The target is a WXG100 family type VII secretion target from Propioniciclava.

Target sequence: RKGPPGIINEQAKEHPLMSGMVGMDIAGVRQLSKLMLTKADEIDNAAKQITKQLNSVKWVGNDAQRFRNDWNGRHAAALRNVCDELRTAGKQAAKDADEQEKASA

Starting minibinder sequence: MEEEEKEEKKDGVDEILKNVLSSIRKFFDVDDWPDIKKMLRDELNHDGDDDTNEDFKELINEVGILIEELGELVELLSKFLYRS

Folding the sequences together gives this model.
């Protein structure tokens, strides 16, 4: 008996743009996982340094005030969200590679 | 479960990576980062003593590092999503 009509949810393999990550190269996906975790750390560090230097630099005027407001008000949080998503993707990529390896065995 | 398995979202890594790319693009679109880099560079050359300019150079350097790392990340993820 069929369940929901008209729903086909294959893995990314059926979408050409997605299949190259999962269906082709388990080692490459594991490498991507490590790179995403490393990039998350690097972006966190860069954002932390910008915040520190904005607090210490003597930069005044309308441009300075606008940049400090934008940085403290939204940019730092947006970068933290990017880093959280990167870490989630890195962990999921490793999990997908493990599952793909088991399915191929 | 005796019924057919309901299709759940099987959005794996690919969908998360698309969300990351979208977040980075929004980050770049919210402000004019190329204009901000030019503004910082012009401010450095326009008016400042040596101590102020040194602190400002550090800020410019860190902003540049952040932008470069985000750009490298966009390149990395795009290659993976679009067959690298």
């Amino acid at each position: 008996r069929k369940g929901p009509p008209g729903i086909i949810n294959e893995q990314a393999k059926e979408h050409p743009l997605m299949s190259g990550m999962v269906g082709m190269d388990i080692a490459g996906v594991r490498q991507l996982s490590k790179l995403m975790l490393t990039k998350a750390d690097e972006i966190d560090n860069a954002a932390k340094q910008i915040t520190k230097q904005l607090n210490s630099v003597k930069w005044v005027g309308n441009d300075a005030q606008r940049f400090r407001n934008d940085w403290n008000g939204r940019h730092a949080a947006a970068l933290r969200n990017v880093c959280d998503e990167l870490r989630t993707a890195g962990k999921q990529a490793a999990k997908d590679a493990d599952e793909q390896e088991k399915a191929s065995a | 479960m005796e019924e057919e398995e309901k299709e759940e979202k099987k959005d794996g890594v690919d969908e998360i990576l698309k969300n990351v790319l979208s977040s980075i693009r929004k980050f770049f679109d919210v402000d004019d980062w190329p204009d901000i880099k030019k503004m910082l560079r012009d401010e450095l050359n326009h008016d400042g003593d040596d101590d102020t300019n040194e602190d400002f150079k550090e800020l410019i350097n860190e902003v540049g590092i952040l932008i470069e790392e985000l750009g490298e990340l966009v390149e990395l993820l795009s290659k993976f999503l679009y067959r690298s």

All structures and binding effects described here are computed estimates that only experiments could confirm.

The first trial makes Phe27→Ile + Glu43→Tyr in the starting binder. Should this pair be adopted, the target is predicted to be held far more weakly. Phe27, in the binder's first helix, lies against target His75 and Leu79, while Glu43, in its second helix, only grazes target Trp59. The variant cannot be placed reliably on the target, so its contacts are unknown. Losing the aromatic ring may matter, but either mutation could be responsible, and the starting design remains the running best.

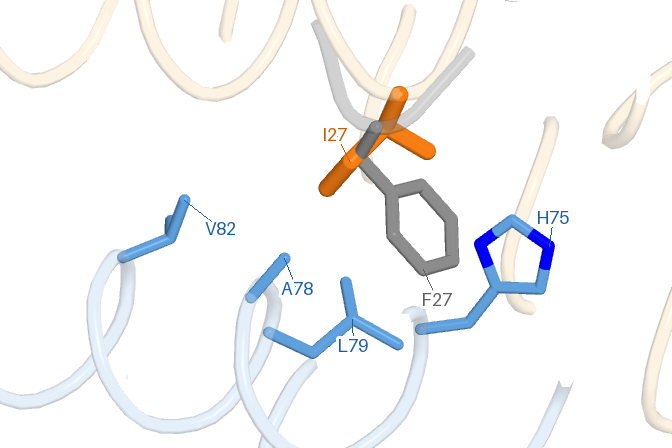
Phe27→Ile beside target His75, Ala78, Leu79 and Val82, with the old side chain gray, the new one orange and target residues blue. These views use one predicted model apiece and draw its polar contacts as dashes; the discussion ignores those that don't recur across predictions.

The Leu73→Ala change, in the third helix, seems to help predicted binding. Leucine rests against target Lys39 and Leu86, whereas alanine reaches only Lys39. The smaller side chain may let the helices settle together more comfortably, though the contacts alone do not explain the gain. Ala73 is carried forward.

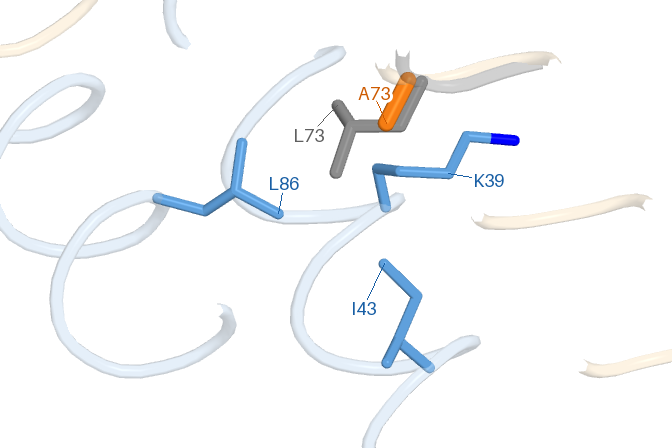
Leu73→Ala with target Lys39, Ile43 and Leu86.

Predicted binding by the Val13→Leu + Glu69→Asn variant surpasses that of the running best. In the first helix, leucine keeps valine's contacts with target Gln92 and Ala93 but not with Asp96. In the third, Glu69 forms a salt bridge with target Lys39 but also sits near the negative charge of target Glu42. Neutral asparagine touches both and hydrogen-bonds to the lysine, which also gains packing from binder Glu72. Relief of charge repulsion is a plausible benefit, although neither mutation is tested alone. Both join the running best.

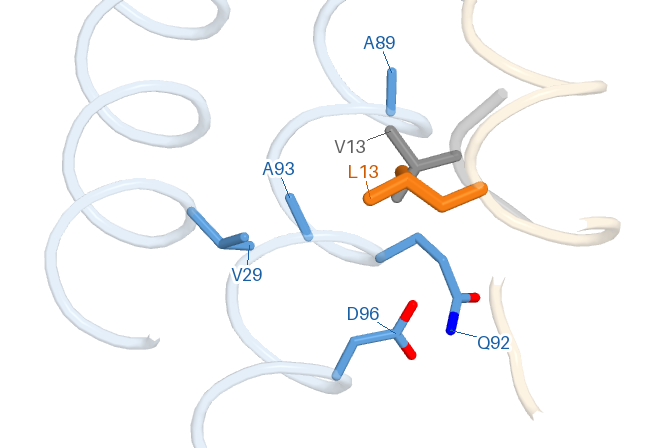
Val13→Leu with target Val29, Ala89, Gln92, Ala93 and Asp96.

The Arg83→Ala variant, modelled in complex with the target, appears to be a much weaker binder. Arg83, in the binder's tail, merely brushes target His15, and alanine makes no lasting contact. Elsewhere, binder Leu13 leaves target Gln92, binder Met39 leaves target Phe67, and binder Leu59 loses a backbone hydrogen bond to target Gln53. These scattered changes do not readily explain so large a drop. Arg83 stays.

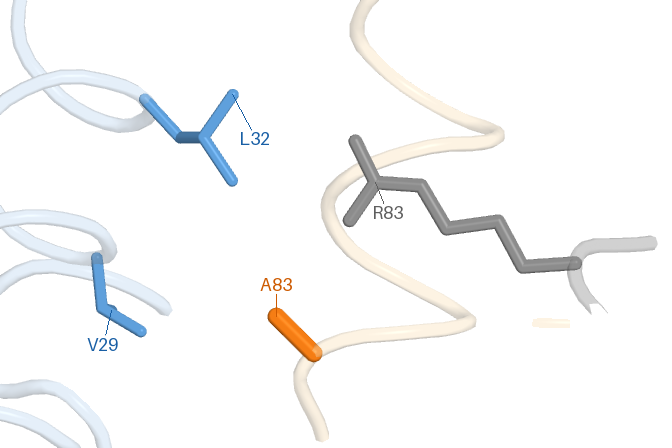
Arg83→Ala near target Val29 and Leu32, with the old binder laid onto the new pose.

With Lys79→Asp, binding is expected to stay about level with the running best. Neither side chain at this third-helix position keeps steady contact with the target, which probably explains why reversing the charge matters so little. The mutation is not kept.

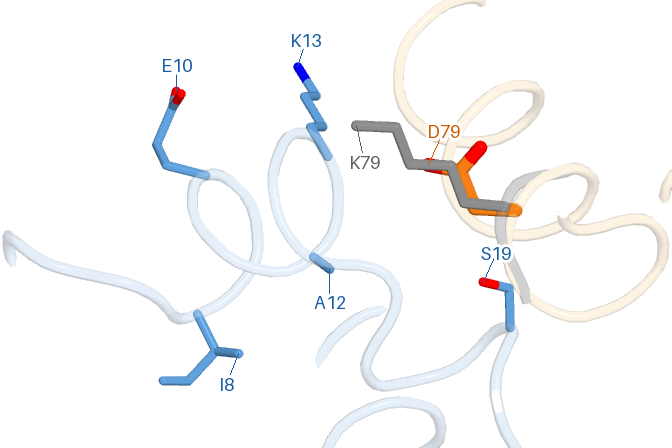
Lys79→Asp with target Ile8, Glu10, Ala12, Lys13 and Ser19.

Engineered into the running best, the Leu70→Trp mutation greatly loosens predicted binding. Leu70, in the third helix, nestles against target Ile43 and Leu79. Tryptophan loses Leu79 and hardly reaches Ile43, suggesting that its broad, rigid ring cannot fit where leucine does. Added contacts from binder Phe27 to target Ala78 and binder Ala73 to target Lys39 do not compensate, and leucine is retained.

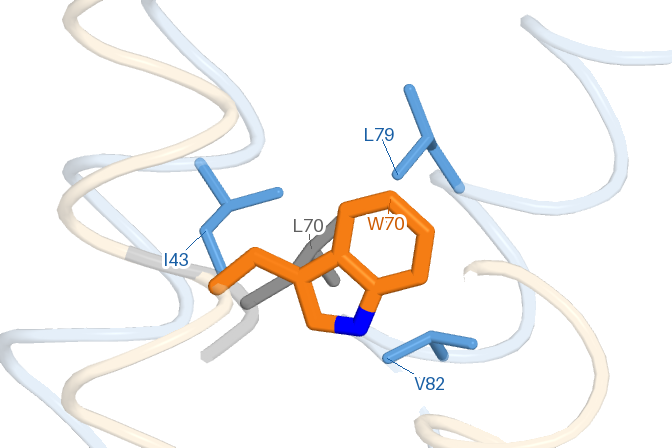
Leu70→Trp with target Ile43, Leu79 and Val82.

Should Trp33→Phe + Thr52→Val be adopted, the target is expected to be held more weakly. Phenylalanine meets the same target residues as the second-helix tryptophan, namely Phe67, Trp71 and His75. In the third helix, valine makes fuller contact with target Lys58 than threonine does. Meanwhile, binder Asp31 moves away from target Asp70 and loses its hydrogen bond to target His75. A smaller ring may fill the aromatic patch less well, but the two mutations cannot be judged separately. Both are set aside.

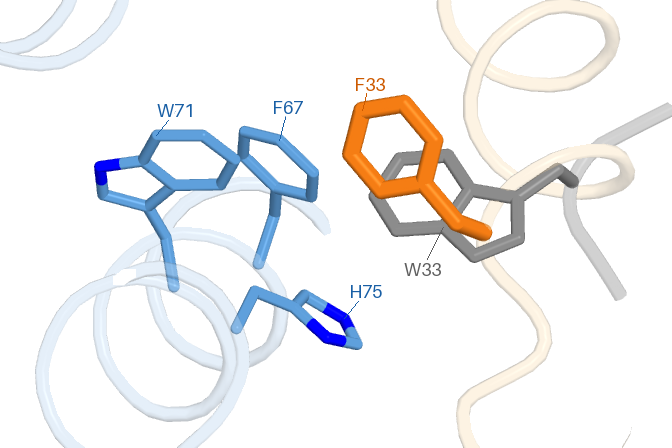
Trp33→Phe with target Phe67, Trp71 and His75.

The Lys79→Gln change seems to do little to predicted binding. Like lysine and aspartate, glutamine finds no steady partner on the target. Binder Met39 loses its contact with target Phe67 at no apparent cost. The running best is unchanged.

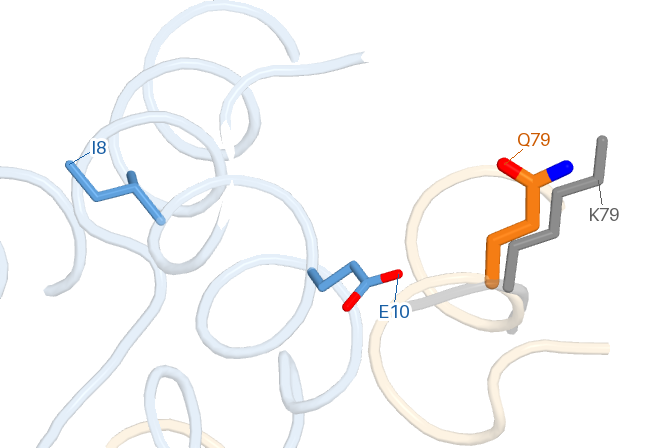
Lys79→Gln with target Ile8 and Glu10.

Computed binding by the Phe27→Tyr variant trails that of the running best. The ring still touches target His75 but exchanges target Leu79 for Ala78, and binder Asp31 shifts away from target Asp70. The added hydroxyl may be poorly suited to this largely nonpolar spot, displacing the ring from the leucine. Phenylalanine stays.

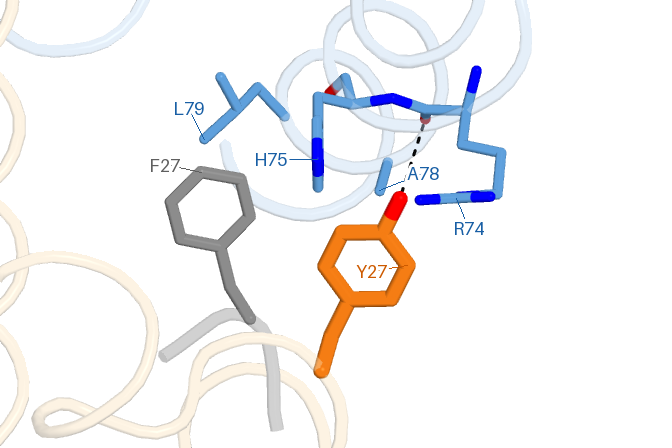
Phe27→Tyr with target Arg74, His75, Ala78 and Leu79.

The Asn19→Glu variant, modelled with the target, is seemingly no different as a binder. Both side chains at this first-helix position only skim target Glu85, probably too lightly for the new negative charge to cause much repulsion. The mutation is not taken up.

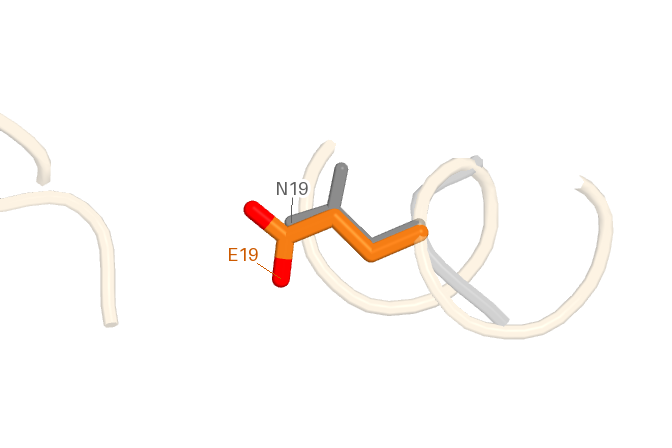
Asn19→Glu, with no target residue close enough to be drawn.

Once Ile16→Thr + Asp31→Glu is introduced, binding is expected to remain close to that of the running best. In the first helix, threonine keeps isoleucine's contact with target Ala89 and replaces packing against target Gln92 with a hydrogen bond. Asp31, in the loop that follows, forms a salt bridge with target Arg74 and a hydrogen bond with target His75. Glutamate loses both, while still touching His75 and lying near target Asp70. Binder Met39 also leaves target Phe67. The effects may be small or may cancel, and neither mutation is kept.

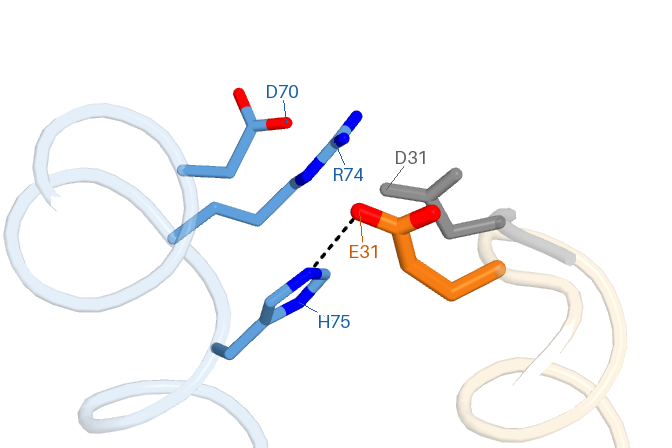
Asp31→Glu with target Asp70, Arg74 and His75.

Built into the running best, Gly12→Ile + Leu59→Ile loosens predicted binding. Position 12, in the first helix, has no steady target contact before or after. Leu59, in the third, touches target Ile50, Gln53 and Leu54. Isoleucine trades Ile50 for target Val57 and loses the backbone hydrogen bond to Gln53, while binder Asn69 gains contact with target Ile43. Branching nearer the backbone may spoil the fit at position 59, though an indirect effect of Ile12 cannot be excluded. The pair is dropped.

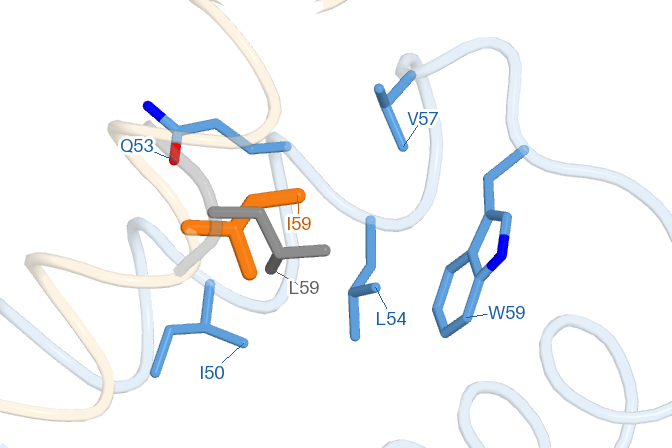
Leu59→Ile with target Ile50, Gln53, Leu54, Val57 and Trp59.

Should Glu43→Arg be adopted, the target is predicted to be held more weakly. In the running best, Glu43 touches and hydrogen-bonds to target Trp59, despite lying near target Asp63. Arginine removes that like-charge pairing but forms no salt bridge and loses the hydrogen bond, and binder Met39 loses contact with Asp63. Accepting a hydrogen bond from the tryptophan may be worth more than avoiding the repulsion. Glutamate is retained.

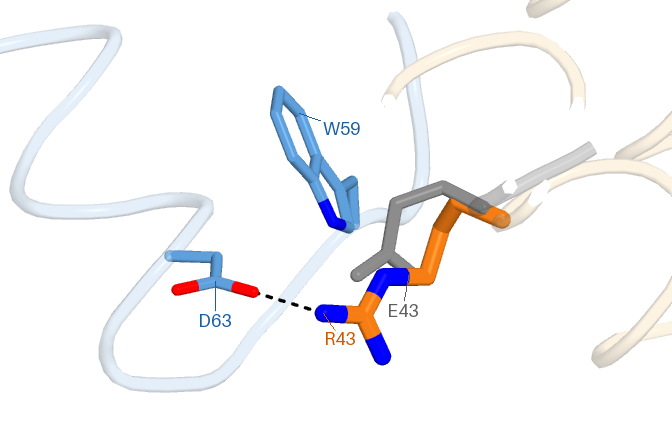
Glu43→Arg with target Trp59 and Asp63.

The Lys79→Arg change seems to leave predicted binding much as it is. Arginine, too, makes no lasting target contact. Positive, neutral and negative side chains thus behave alike here, as expected of a position outside the interface. Lysine remains.

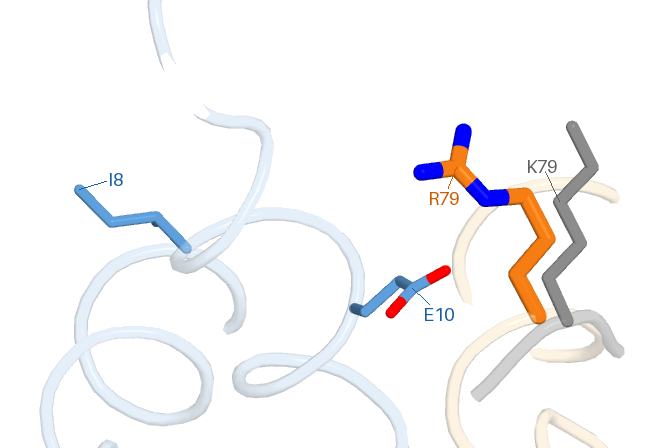
Lys79→Arg with target Ile8 and Glu10.

Predicted binding by the Glu62→Asp + Leu77→Asp variant falls far behind that of the running best. Both positions lie in the third helix. Glu62 rests on target Gln49 and Ile50, contacts that the shorter aspartate loses. Leu77 lightly touches target Met36, whereas Asp77 puts a charge against nonpolar target Leu32. The binder shifts, gaining contacts with target Ile50, His75 and Thr88, but binder Phe27 leaves His75 and binder Asp31 loses its salt bridge to target Arg74. Lost reach and a poorly placed charge could each contribute. Neither mutation is carried forward.

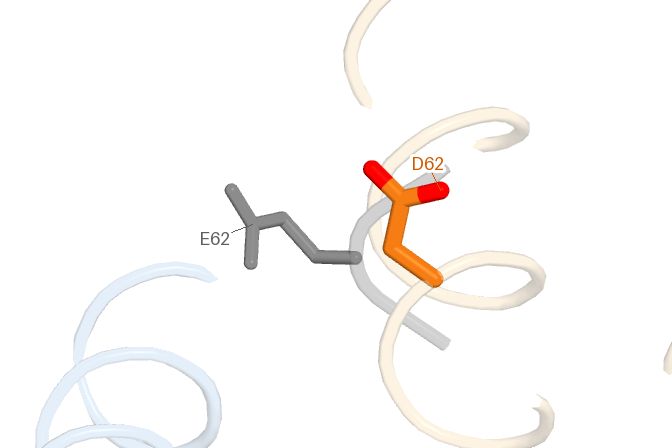
Glu62→Asp with the old binder laid onto the new pose and no target residue close enough to be drawn.

The Glu62→Gln variant, modelled in the complex, appears to bind about as well as the running best. Glutamine matches glutamate's length and keeps the contacts with target Gln49 and Ile50, suggesting that reach matters more than charge here. Binder Thr52 gains contact with target Lys58, while binder Met39 leaves target Phe67 and binder Leu59 loses its backbone hydrogen bond to target Gln53. The running best stands.

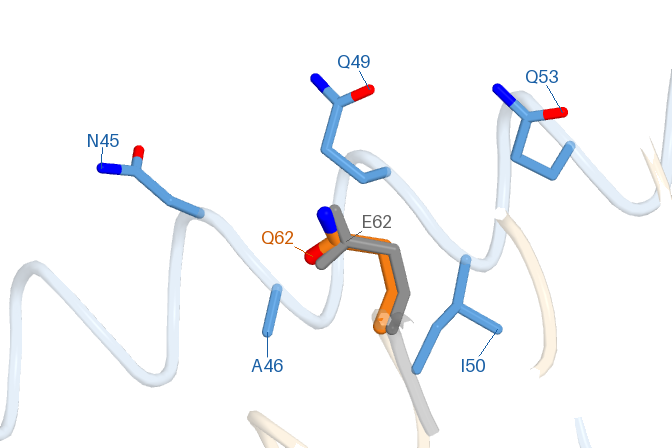
Glu62→Gln with target Asn45, Ala46, Gln49, Ile50 and Gln53.

With Lys10→Arg + Asp31→Glu, binding is expected to stay roughly level with the running best. Near the start of the first helix, a glancing contact moves from target Gly23 to Met24. Glu31 keeps the salt bridge to target Arg74 this time, still touches target His75 and remains near target Asp70. It again lacks the hydrogen bond to His75, which therefore seems dispensable. Neither mutation is adopted.

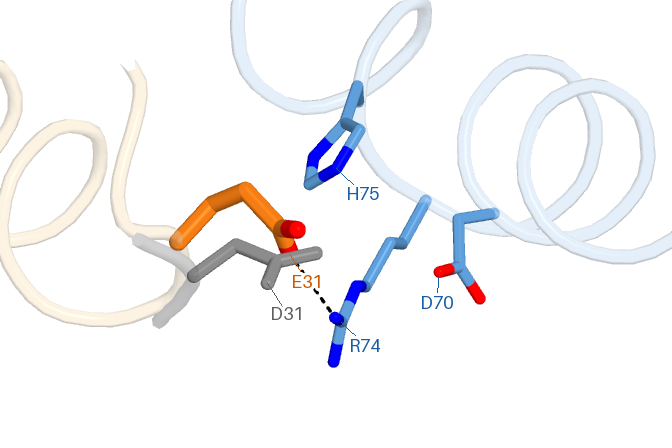
Asp31→Glu with target Asp70, Arg74 and His75.

The best design overall carries Val13→Leu + Glu69→Asn + Leu73→Ala. It is predicted to bind far better than the starting design, with a confidently modelled interface.

Final sequence: MEEEEKEEKKDGLDEILKNVLSSIRKFFDVDDWPDIKKMLRDELNHDGDDDTNEDFKELINEVGILIENLGEAVELLSKFLYRS

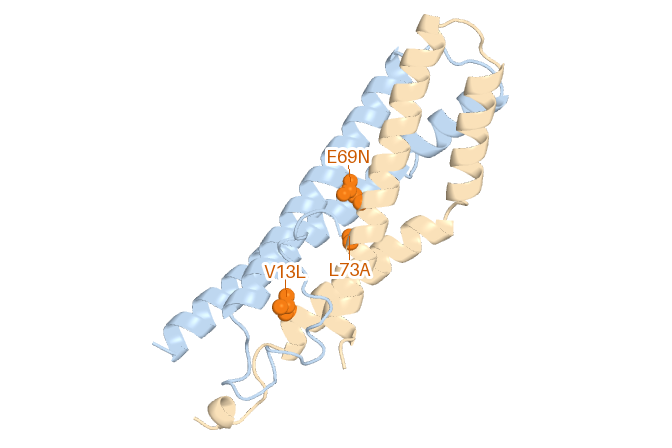
The whole final complex, with the target pale blue, the binder pale orange and side chains that differ from the start shown as orange spheres.

The predictions favor a binder that lays a long hydrophobic face along the target's helices. In the first helix, Leu13, Ile16, Leu17, Val20 and Ile24 cover target Met36, Val82, Leu86, Ala89, Gln92 and Ala93. Binder Phe27 meets target His75 and Leu79 and is preferred to tyrosine. In the second helix, Trp33, Ile36, Met39 and Leu40 cover the aromatic target residues Trp59, Phe67, Trp71 and His75. In the third, Phe56, Leu59, Val63, Leu66, Leu70, Leu76 and Phe80 follow the surface from target Val57 through Ile50 and Ile43 to Leu32. Fit appears to count for more than bulk, since binder position 70 favors leucine over tryptophan and position 73 favors alanine over leucine.

Among the binder's polar positions, the predictions favor glutamate at 43 to hydrogen-bond with target Trp59, and glutamate or glutamine at 62 to reach target Gln49 and Ile50. Either acidic residue serves at 31, near target Arg74. Binder Asn69 and Glu72 engage target Lys39, with the neutral asparagine avoiding repulsion from target Glu42, although its benefit is seen only together with Leu13. Binder positions 19 and 79 tolerate the substitutions tried, whereas Arg83 is worth keeping despite its slight contact. The predictions argue against arginine at 43 and, less certainly because the evidence comes from paired mutations, against isoleucine at 27 or 59, a smaller ring at 33, and aspartate at 62 or 77.